# Fitting a nanobody to an MpsC family protein

A site that mixes hydrophobic and charged side chains poses a chemical problem: a binder must cover the greasy parts without stranding polar groups away from water. The target here, the Na-translocating system protein MpsC family protein from Virgibacillus alimentarius, presented such a site, with leucines, tyrosines, acidic residues and lysines spread over helices and loops.

Target sequence: MLRTSKQKNAIDKREVIRIYNQINQEIYDTGISQQKIEISENSLMIFAVHKRVEALKILRDNYPELVSYGNTALFTEFKAKLKENIEDLTGMNIMSILMDYDAATQHSCDIIYFDKNIQNK

Starting nanobody (VHH): QVQLVESGGGLAQAGGSLRLSCAASGRTSSIQSTAWFRQPPGKEREFVAAGTRSGRLTYYADSVKGRFTISRDNAKNTVYLQMNSLKPEDTAVYYCAAEVLRDPRTGELYVYWGQGTQVTVSS

The predicted pose of the binder on its target:
């Protein structure tokens, strides 16, 4: 009987790190040098420092817009895998993922919004 | 190391079709993308088509869009260029190129080129 009290999900940061690193290796074939995870209310934030391989870099000099589209496609695939794996881990519904990467400093940020409070109290 | 061998070139009539193959050997698991370029007589080498390892992302030069299709057979480590509705201006030496990840930690890439295959389209 599991209806006596509604338990809040506790997000295991170690498992989030493992998932993120696995996806990053699969998509970009690179490691992560620094990583930090923060949880606040209904959001999970992942900050990382890592090198990302540009898609279709061979085209950069003469076809830079195609390189940009390729990098966007890798972002889209990463986001889809992150959503699937984090939902599987937590059993919770993700409303949105906002991602960005600064290639000059190799810093990335992922902000994951859930449909309910995820903060462990 | 990666070696690339193009094949499937030859003579075609305008409106005809050819399928080029780019067979990869060596450390093929490190290939991140494959592209086709061509060099028309007396002109600079120009981009034709490209695809990523997953096959989910493809690109085409405007001059070939709708007529050419890039595809991949991962079991054979081969990338294809299906060329339909050929025109005399498609006459060129066609090259495949592969971007190979040499170091996952730095993201270092090297580009390997094939020797090329001649395509001649007569009017």
């Amino acid at each position: 009987m599991l209806r006596t009290s509604k338990q809040k999900n506790a997000i295991d940061k170690r498992e989030v790190i493992r998932i993120y690193n696995q996806i990053n290796q699969e998509i970009y074939d690179t490691g992560i040098s620094q990583q930090k995870i923060e949880i606040s209310e209904n959001s999970l934030m992942i900050f990382a420092v890592h090198k990302r391989v540009e898609a279709l870099k061979i085209l950069r000099d003469n076809y830079p817009e195609l390189v940009s589209y390729g990098n966007t496609a890798l972002f889209t695939e990463f986001k889809a895998k992150l959503k699937e794996n984090i939902e599987d881990l937590t059993g919770m519904n993700i409303m949105s993922i906002l991602m960005d990467y600064d290639a000059a400093t190799q810093h990335s940020c992922d902000i994951i919004y859930f449909d309910k409070n995820i903060q462990n109290k | 190391q990666v070696q690339l061998v193009e094949s499937g070139g030859g003579l075609a009539q305008a409106g005809g079709s050819l399928r080029l193959s780019c067979a990869a050997s060596g450390r093929t698991s490190s290939i991140q993308s494959t592209a086709w370029f061509r060099q028309p007589p007396g002109k600079e080498r120009e981009f034709v088509a490209a695809g990523t390892r997953s096959g989910r992302l493809t690109y085409y030069a405007d001059s070939v869009k709708g007529r050419f299709t890039i595809s991949r057979d991962n079991a054979k480590n081969t990338v294809y260029l299906q060329m339909n509705s050929l025109k005399p201006e498609d006459t060129a030496v066609y090259y495949c190129a592969a971007e190979v990840l040499r170091d996952p930690r730095t993201g270092e890439l090297y580009v390997y080129w094939g020797q090329g295959t001649q395509v001649t389209v007569s009017s």

All structures and binding effects described here were computed rather than measured. Numbering is sequential along each chain, not by an antibody scheme. Each trial made substitutions in the template, meaning the best binder so far.

## Trial 1: E99Q

The E99Q change in CDR3 seemed to hurt predicted binding. It replaced a negative carboxylate with a neutral amide of similar size. Neither design could be placed reliably on the target, so no contacts explained the result. The starting design remained the template.

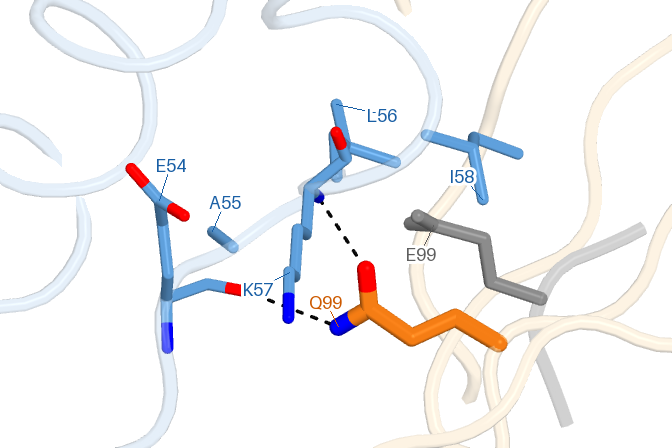
E99Q is shown by target residues Glu54 to Ile58, with the old side chain gray, the new one orange and the target's residues blue. Dashes in these pictures mark polar contacts in a single prediction; some don't hold up in repeat predictions, and the text doesn't count them.

## Trial 2: L57Y, P104V, V111F

For L57Y in CDR2 with P104V and V111F in CDR3, the computed call was worse. These substitutions added aromatic bulk and removed a proline's backbone constraint. The binding mode was still uncertain, leaving the cause unknown, and none was kept.

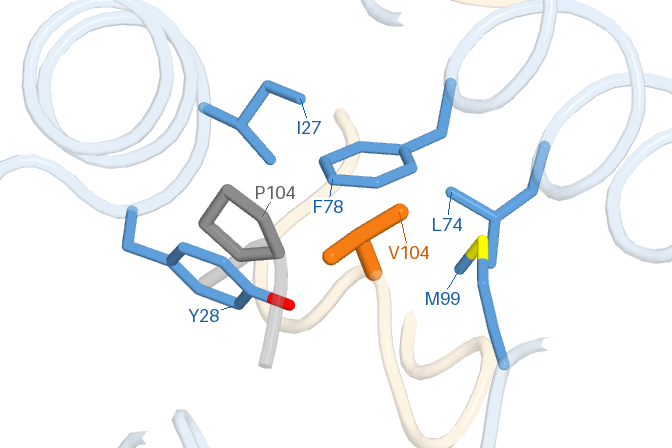
P104V is shown near target Ile27, Tyr28 and Phe78, with the old binder laid onto the new pose.

## Trial 3: Y59V, L101M, P104Q

With Y59V in CDR2 and L101M and P104Q in CDR3, binding was expected to increase relative to the template. A well-defined complex emerged. The binder's Val59 rested on target Leu56 and its Met101 on target Val53, while its Gln104 skimmed target Asp29, Thr30, Gly31 and Lys51. The hydrophobic pairings plausibly helped, but no single substitution could be credited. All three were carried forward.

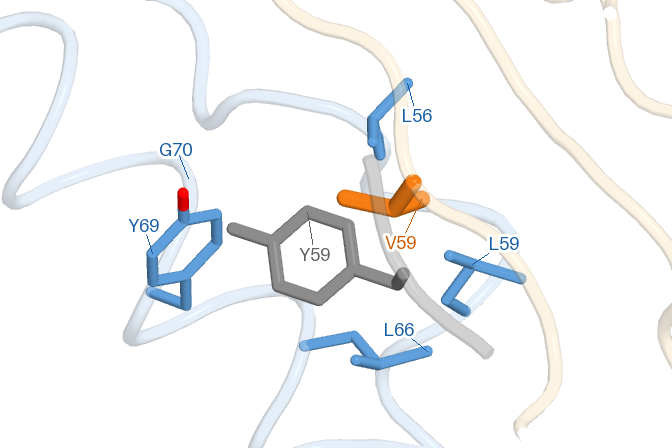
Y59V is shown among target Leu56, Leu59, Leu66 and Tyr69.

## Trial 4: E99Q

When E99Q was made in this new template, binding was predicted to be better. The binder's Glu99 had lain against target Leu56, Lys57 and Ile58, hydrogen bonding to the backbone of the latter two. Gln99 kept those bonds and added others to the backbone of target Glu54 and Ala55.

Elsewhere, binder Ser33 gained a backbone bond to target Ala55, and binder Leu57 met target Leu74. Binder Phe37 left target Ile58, and binder Ala50 and Thr52 left target Leu56.

An amide donates as well as accepts hydrogen bonds, which probably suited this backbone better than a carboxylate. Given trial 1, that advantage apparently depended on the surrounding residues. Gln99 was kept.

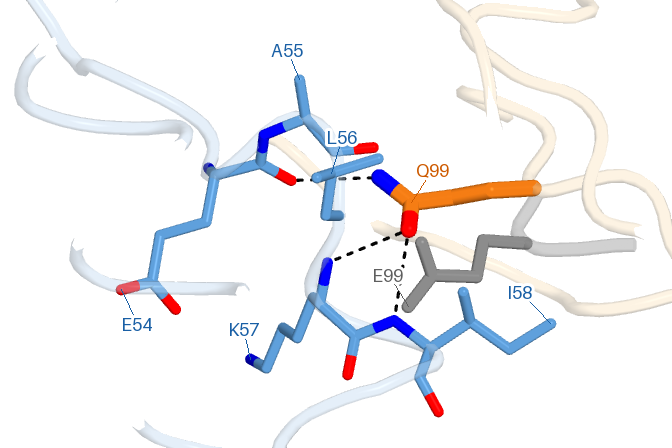
E99Q is shown beside target residues Glu54 to Ile58.

## Trial 5: Q99L, M101V

The Q99L, M101V variant was predicted to bind less avidly than the template. It had no dependable placement. Leucine's side chain could not replace Gln99's hydrogen bonds, and valine was shorter than the methionine that had reached target Val53. Either CDR3 substitution may have been responsible, and both were dropped.

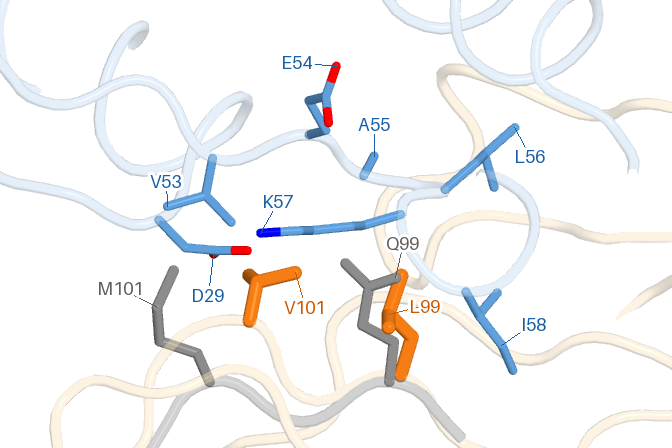
Q99L and M101V are laid onto the earlier design's pose near target Asp29 and Val53 to Ile58.

## Trial 6: Q104N

The Q104N change seemed to do nothing to predicted binding. Binder Gln104 only grazed target Asp29 and Thr30, and the shorter asparagine grazed these and Gly31. Such light contact probably contributed little, and the template stood.

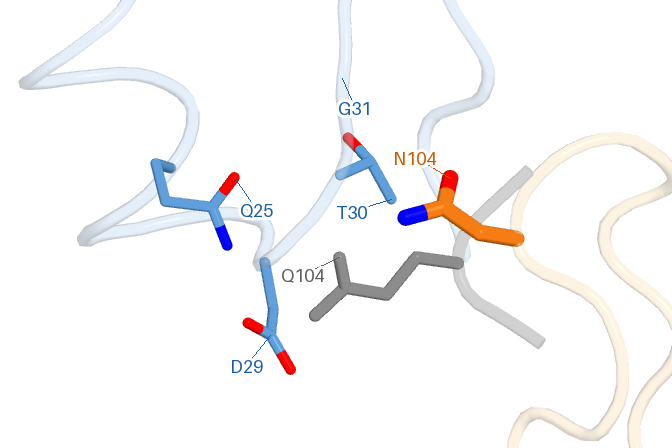
Q104N is shown near target Asp29, Thr30 and Gly31.

## Trial 7: V111Y

For V111Y in CDR3, the computed call was better. Both side chains leaned on target Ile58, so no new partner explained the gain. The broad aromatic ring may have covered that isoleucine more fully. Tyr111 joined the template.

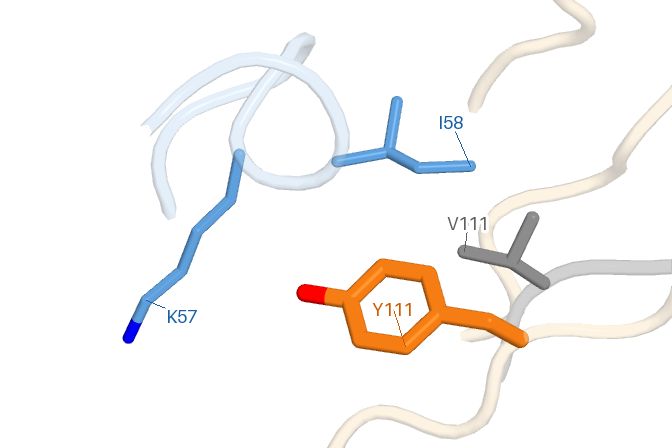
V111Y is shown beside target Lys57 and Ile58.

## Trial 8: R56K, V59K, Q99S

With R56K, V59K and Q99S, binding was expected to decrease sharply. The complex became ill-defined. In the template, CDR2's Arg56 had formed salt bridges with target Glu26 and Glu77, and its Val59 had nestled against target Leu56 and Tyr69. Putting a charge on that hydrophobic patch, or shortening binder Gln99 to serine, could have been costly, but the effects were inseparable. None was kept.

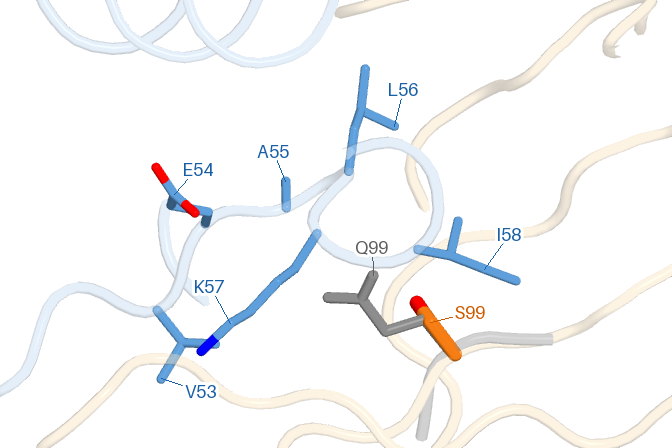
Q99S is laid onto the earlier design's pose beside target Val53 to Ile58.

## Trial 9: Q99N

When Q99N was made alone, binding was predicted to be far poorer. No reliable complex remained, although asparagine retained the amide and lacked only one methylene. Spanning the target backbone from Glu54 to Ile58 therefore seemed to require reach as well as chemistry. The binder kept Gln99.

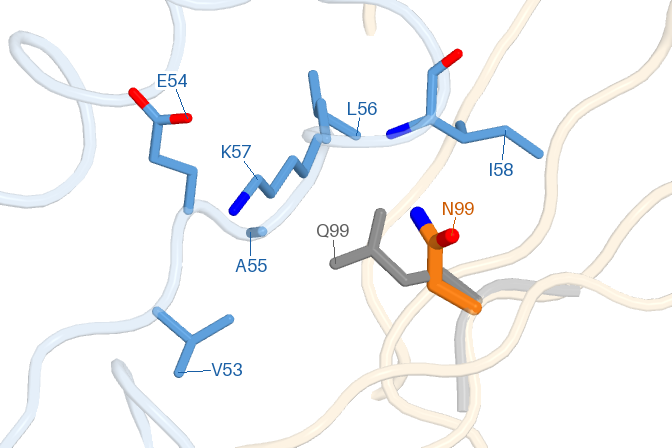
Q99N is laid onto the earlier design's pose beside target Val53 to Ile58.

## Trial 10: Q104N

The Q104N variant, now carrying Tyr111, was predicted to bind about as well as the template. Here binder Gln104 had a hydrogen bond to the backbone of target Asp29, whereas asparagine merely brushed that loop. The bond apparently added little, perhaps because water could replace it. Gln104 stayed.

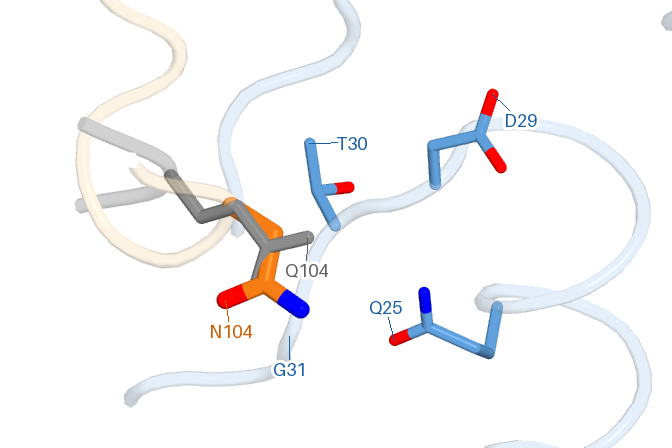
Q104N is shown with target Gln25, Asp29, Thr30 and Gly31.

## Trial 11: Q99E, Y111I

The Q99E and Y111I changes seemed to hurt predicted binding badly. Binder Glu99 still bonded to the backbone of target Lys57 and Ile58, but not Glu54 or Ala55, and binder Ser33 lost its bond to target Ala55. Binder Ile111 still met target Ile58, now joined by binder Trp113, while binder Ala50 regained target Leu56. The polar losses mirrored trial 4, although removing the aromatic ring may also have mattered. The template stood.

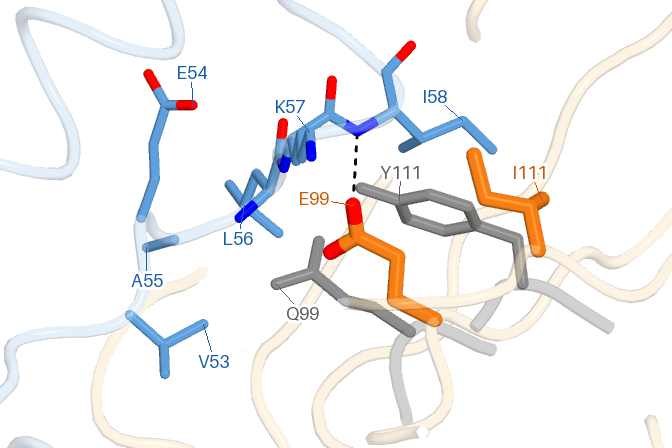
Q99E and Y111I are shown along target Val53 to Ile58.

## Trial 12: L57Y, Y111T

For L57Y with Y111T, the computed call was far worse. The variant had no trustworthy orientation. Binder Leu57 had fitted against target Leu56, Gly70 and Leu74, where tyrosine may have been too bulky, and threonine offered less surface to target Ile58. Neither was carried forward.

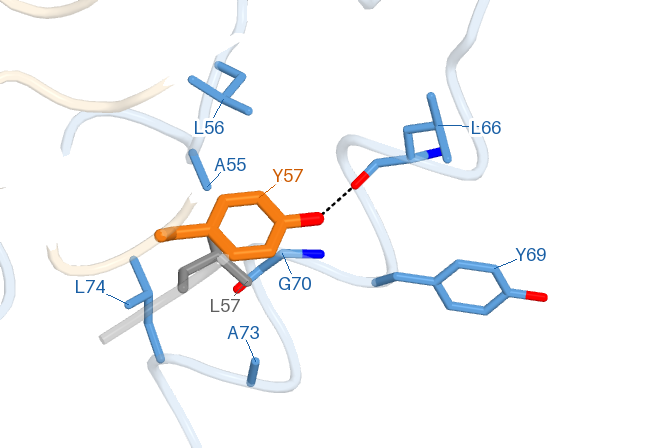
L57Y is shown among target Leu56, Tyr69, Gly70 and Leu74.

## Trial 13: Q32M, R56V

With Q32M in CDR1 and R56V in CDR2, binding was expected to increase. Binder Gln32 had made only glancing contact with target Tyr28, Asp29 and Val53, whereas methionine settled against the last two. Binder Arg56 had paired with target Glu26 and Glu77, but also sat near the positive target Lys81. Valine instead lay against target Leu74 and Glu77.

Better nonpolar contact and relief of repulsion may have outweighed the lost salt bridges, though neither substitution was tested alone. Both were kept.

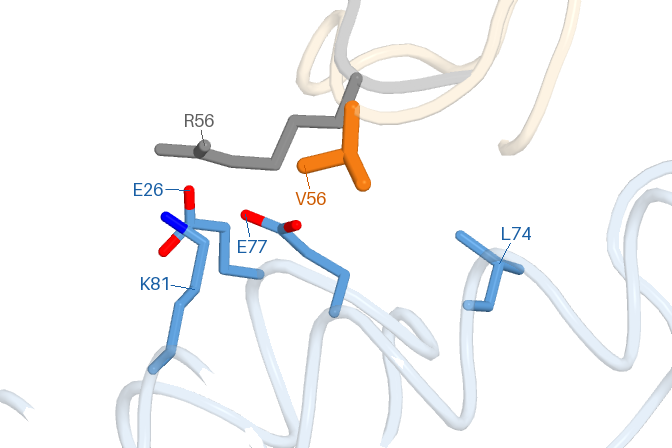
R56V is shown with target Glu26, Leu74, Glu77 and Lys81.

## Trial 14: R53K

When R53K was made in CDR2, binding was predicted to be comparable. Arginine's salt bridge with target Asp29 gave way to a faint contact. Lysine's positive charge may have preserved enough attraction, or the bridge may have mattered little. The template kept Arg53.

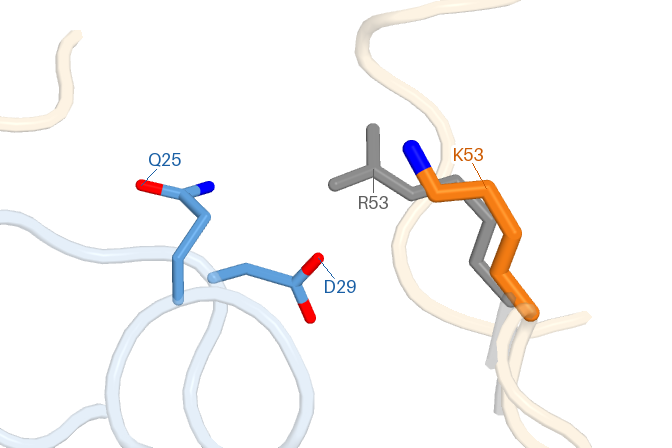
R53K is shown near target Gln25 and Asp29.

## Trial 15: S33L, D103S, Y110K

The S33L, D103S, Y110K variant was predicted to bind about as well as the template. In CDR1, Leu33 traded serine's backbone bond with target Ala55 for hydrophobic contact with target Leu56, while binder Val56 lost target Leu74. These effects may have cancelled. CDR3 positions 103 and 110 had no consistent target partner before or after. Nothing was kept.

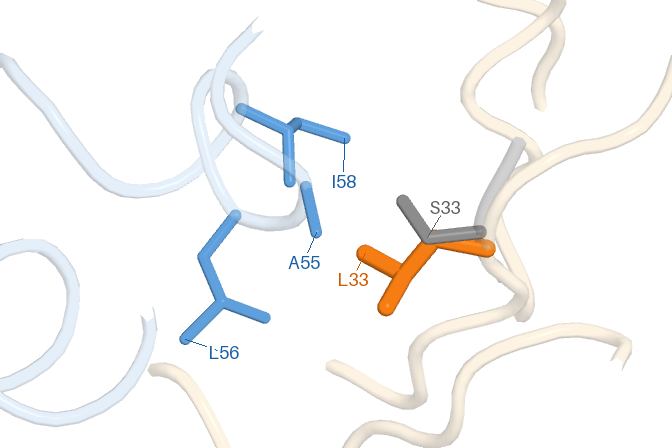
S33L is shown beside target Ala55, Leu56 and Ile58.

## Trial 16: R105T

The R105T change in CDR3 seemed to leave predicted binding unaltered. Arginine had no lasting hold on the target, and threonine only just reached target Lys51, suggesting a peripheral position. Binder Leu57 also picked up target Tyr69, without evident benefit. The template stood.

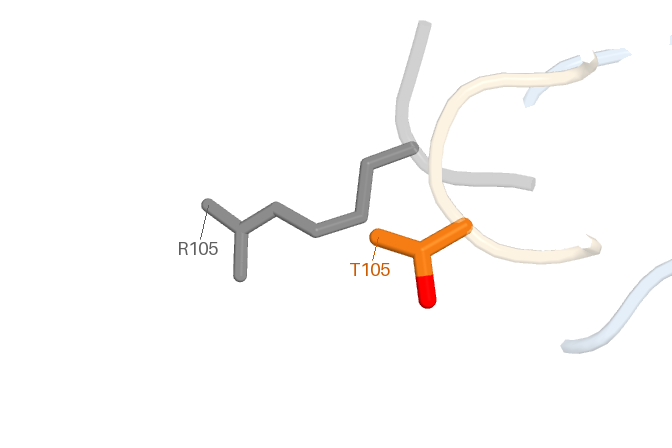
R105T is shown with no target residue close enough to be drawn.

## Trial 17: V56G, V59Y

For V56G with V59Y in CDR2, the computed call was far worse. Glycine lost target Leu74 and scarcely reached Glu77, while tyrosine met target Leu66 instead of Leu56 and Tyr69. Binder Ser33 and Gln99 both lost their bonds to target Ala55.

New contacts from binder Gln99, Thr106 and Tyr111 to target Leu56, Lys51 and Lys57, respectively, did not compensate. Together the substitutions probably shifted the binder's seating, and both were dropped.

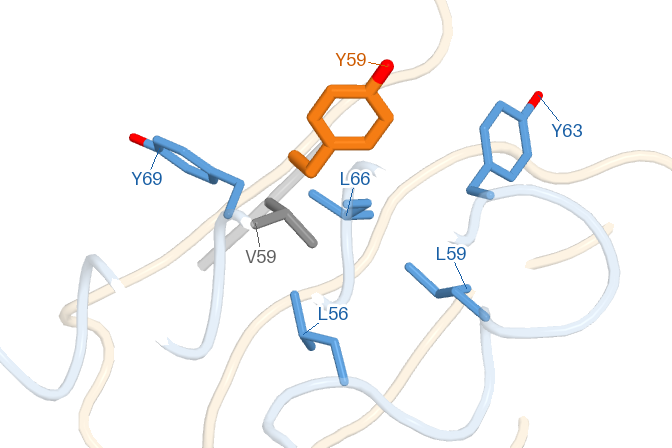
V59Y is shown among target Leu56, Tyr63, Leu66 and Tyr69.

## Trial 18: S33L, R105T

With S33L and R105T combined, binding was expected to stay level. Again, binder position 33 exchanged target Ala55 for Leu56, binder Thr105 brushed target Lys51, and binder Val56 lost target Leu74. The pairing revealed no hidden benefit and was not kept.

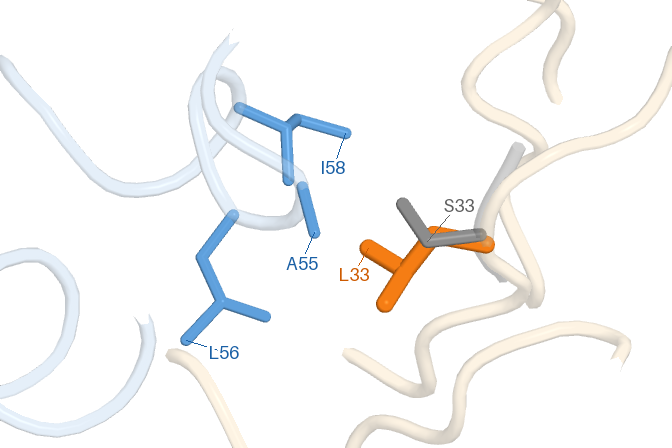
S33L is shown near target Ala55, Leu56 and Ile58.

## What the target wants from a binder

The best design came from trial 13 and was predicted to bind far better than the start. It carried Q32M, R56V, Y59V, E99Q, L101M, P104Q and V111Y.

Final sequence: QVQLVESGGGLAQAGGSLRLSCAASGRTSSIMSTAWFRQPPGKEREFVAAGTRSGVLTVYADSVKGRFTISRDNAKNTVYLQMNSLKPEDTAVYYCAAQVMRDQRTGELYYYWGQGTQVTVSS

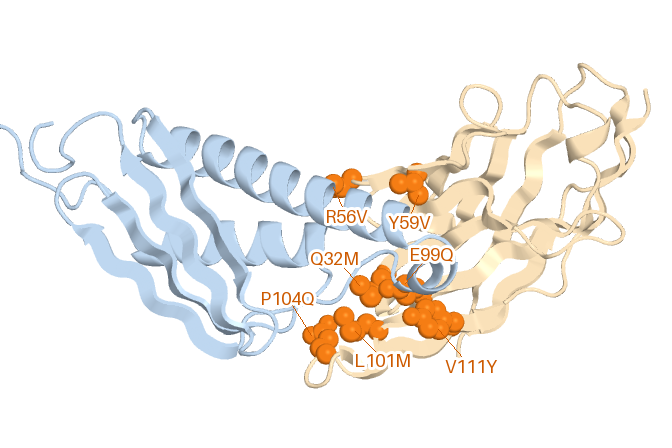
The final complex is shown with the target pale blue, the binder pale orange and side chains that differ from the start as orange spheres.

The predictions favored glutamine at binder position 99, once the trial 3 substitutions were present, as an amide long enough to bond along the target backbone from Glu54 to Ile58.

Around it they favored hydrophobic contact. Binder Tyr111 covered target Ile58, and binder Met32 and Met101 met target Val53. The binder's aliphatic Val56, Leu57 and Val59 lined target Leu56, Tyr69 and Leu74. Of these, only Tyr111 was tested alone. Binder Phe37, Phe47, Ser54 and Leu109 also made contact but were never varied.

Binder positions 33, 53, 103, 104, 105 and 110 tolerated some substitution. The predictions argued against shortening, charging or removing the amide at 99, and against combinations placing glycine at 56, tyrosine at 57, tyrosine or lysine at 59, or a smaller side chain at 111.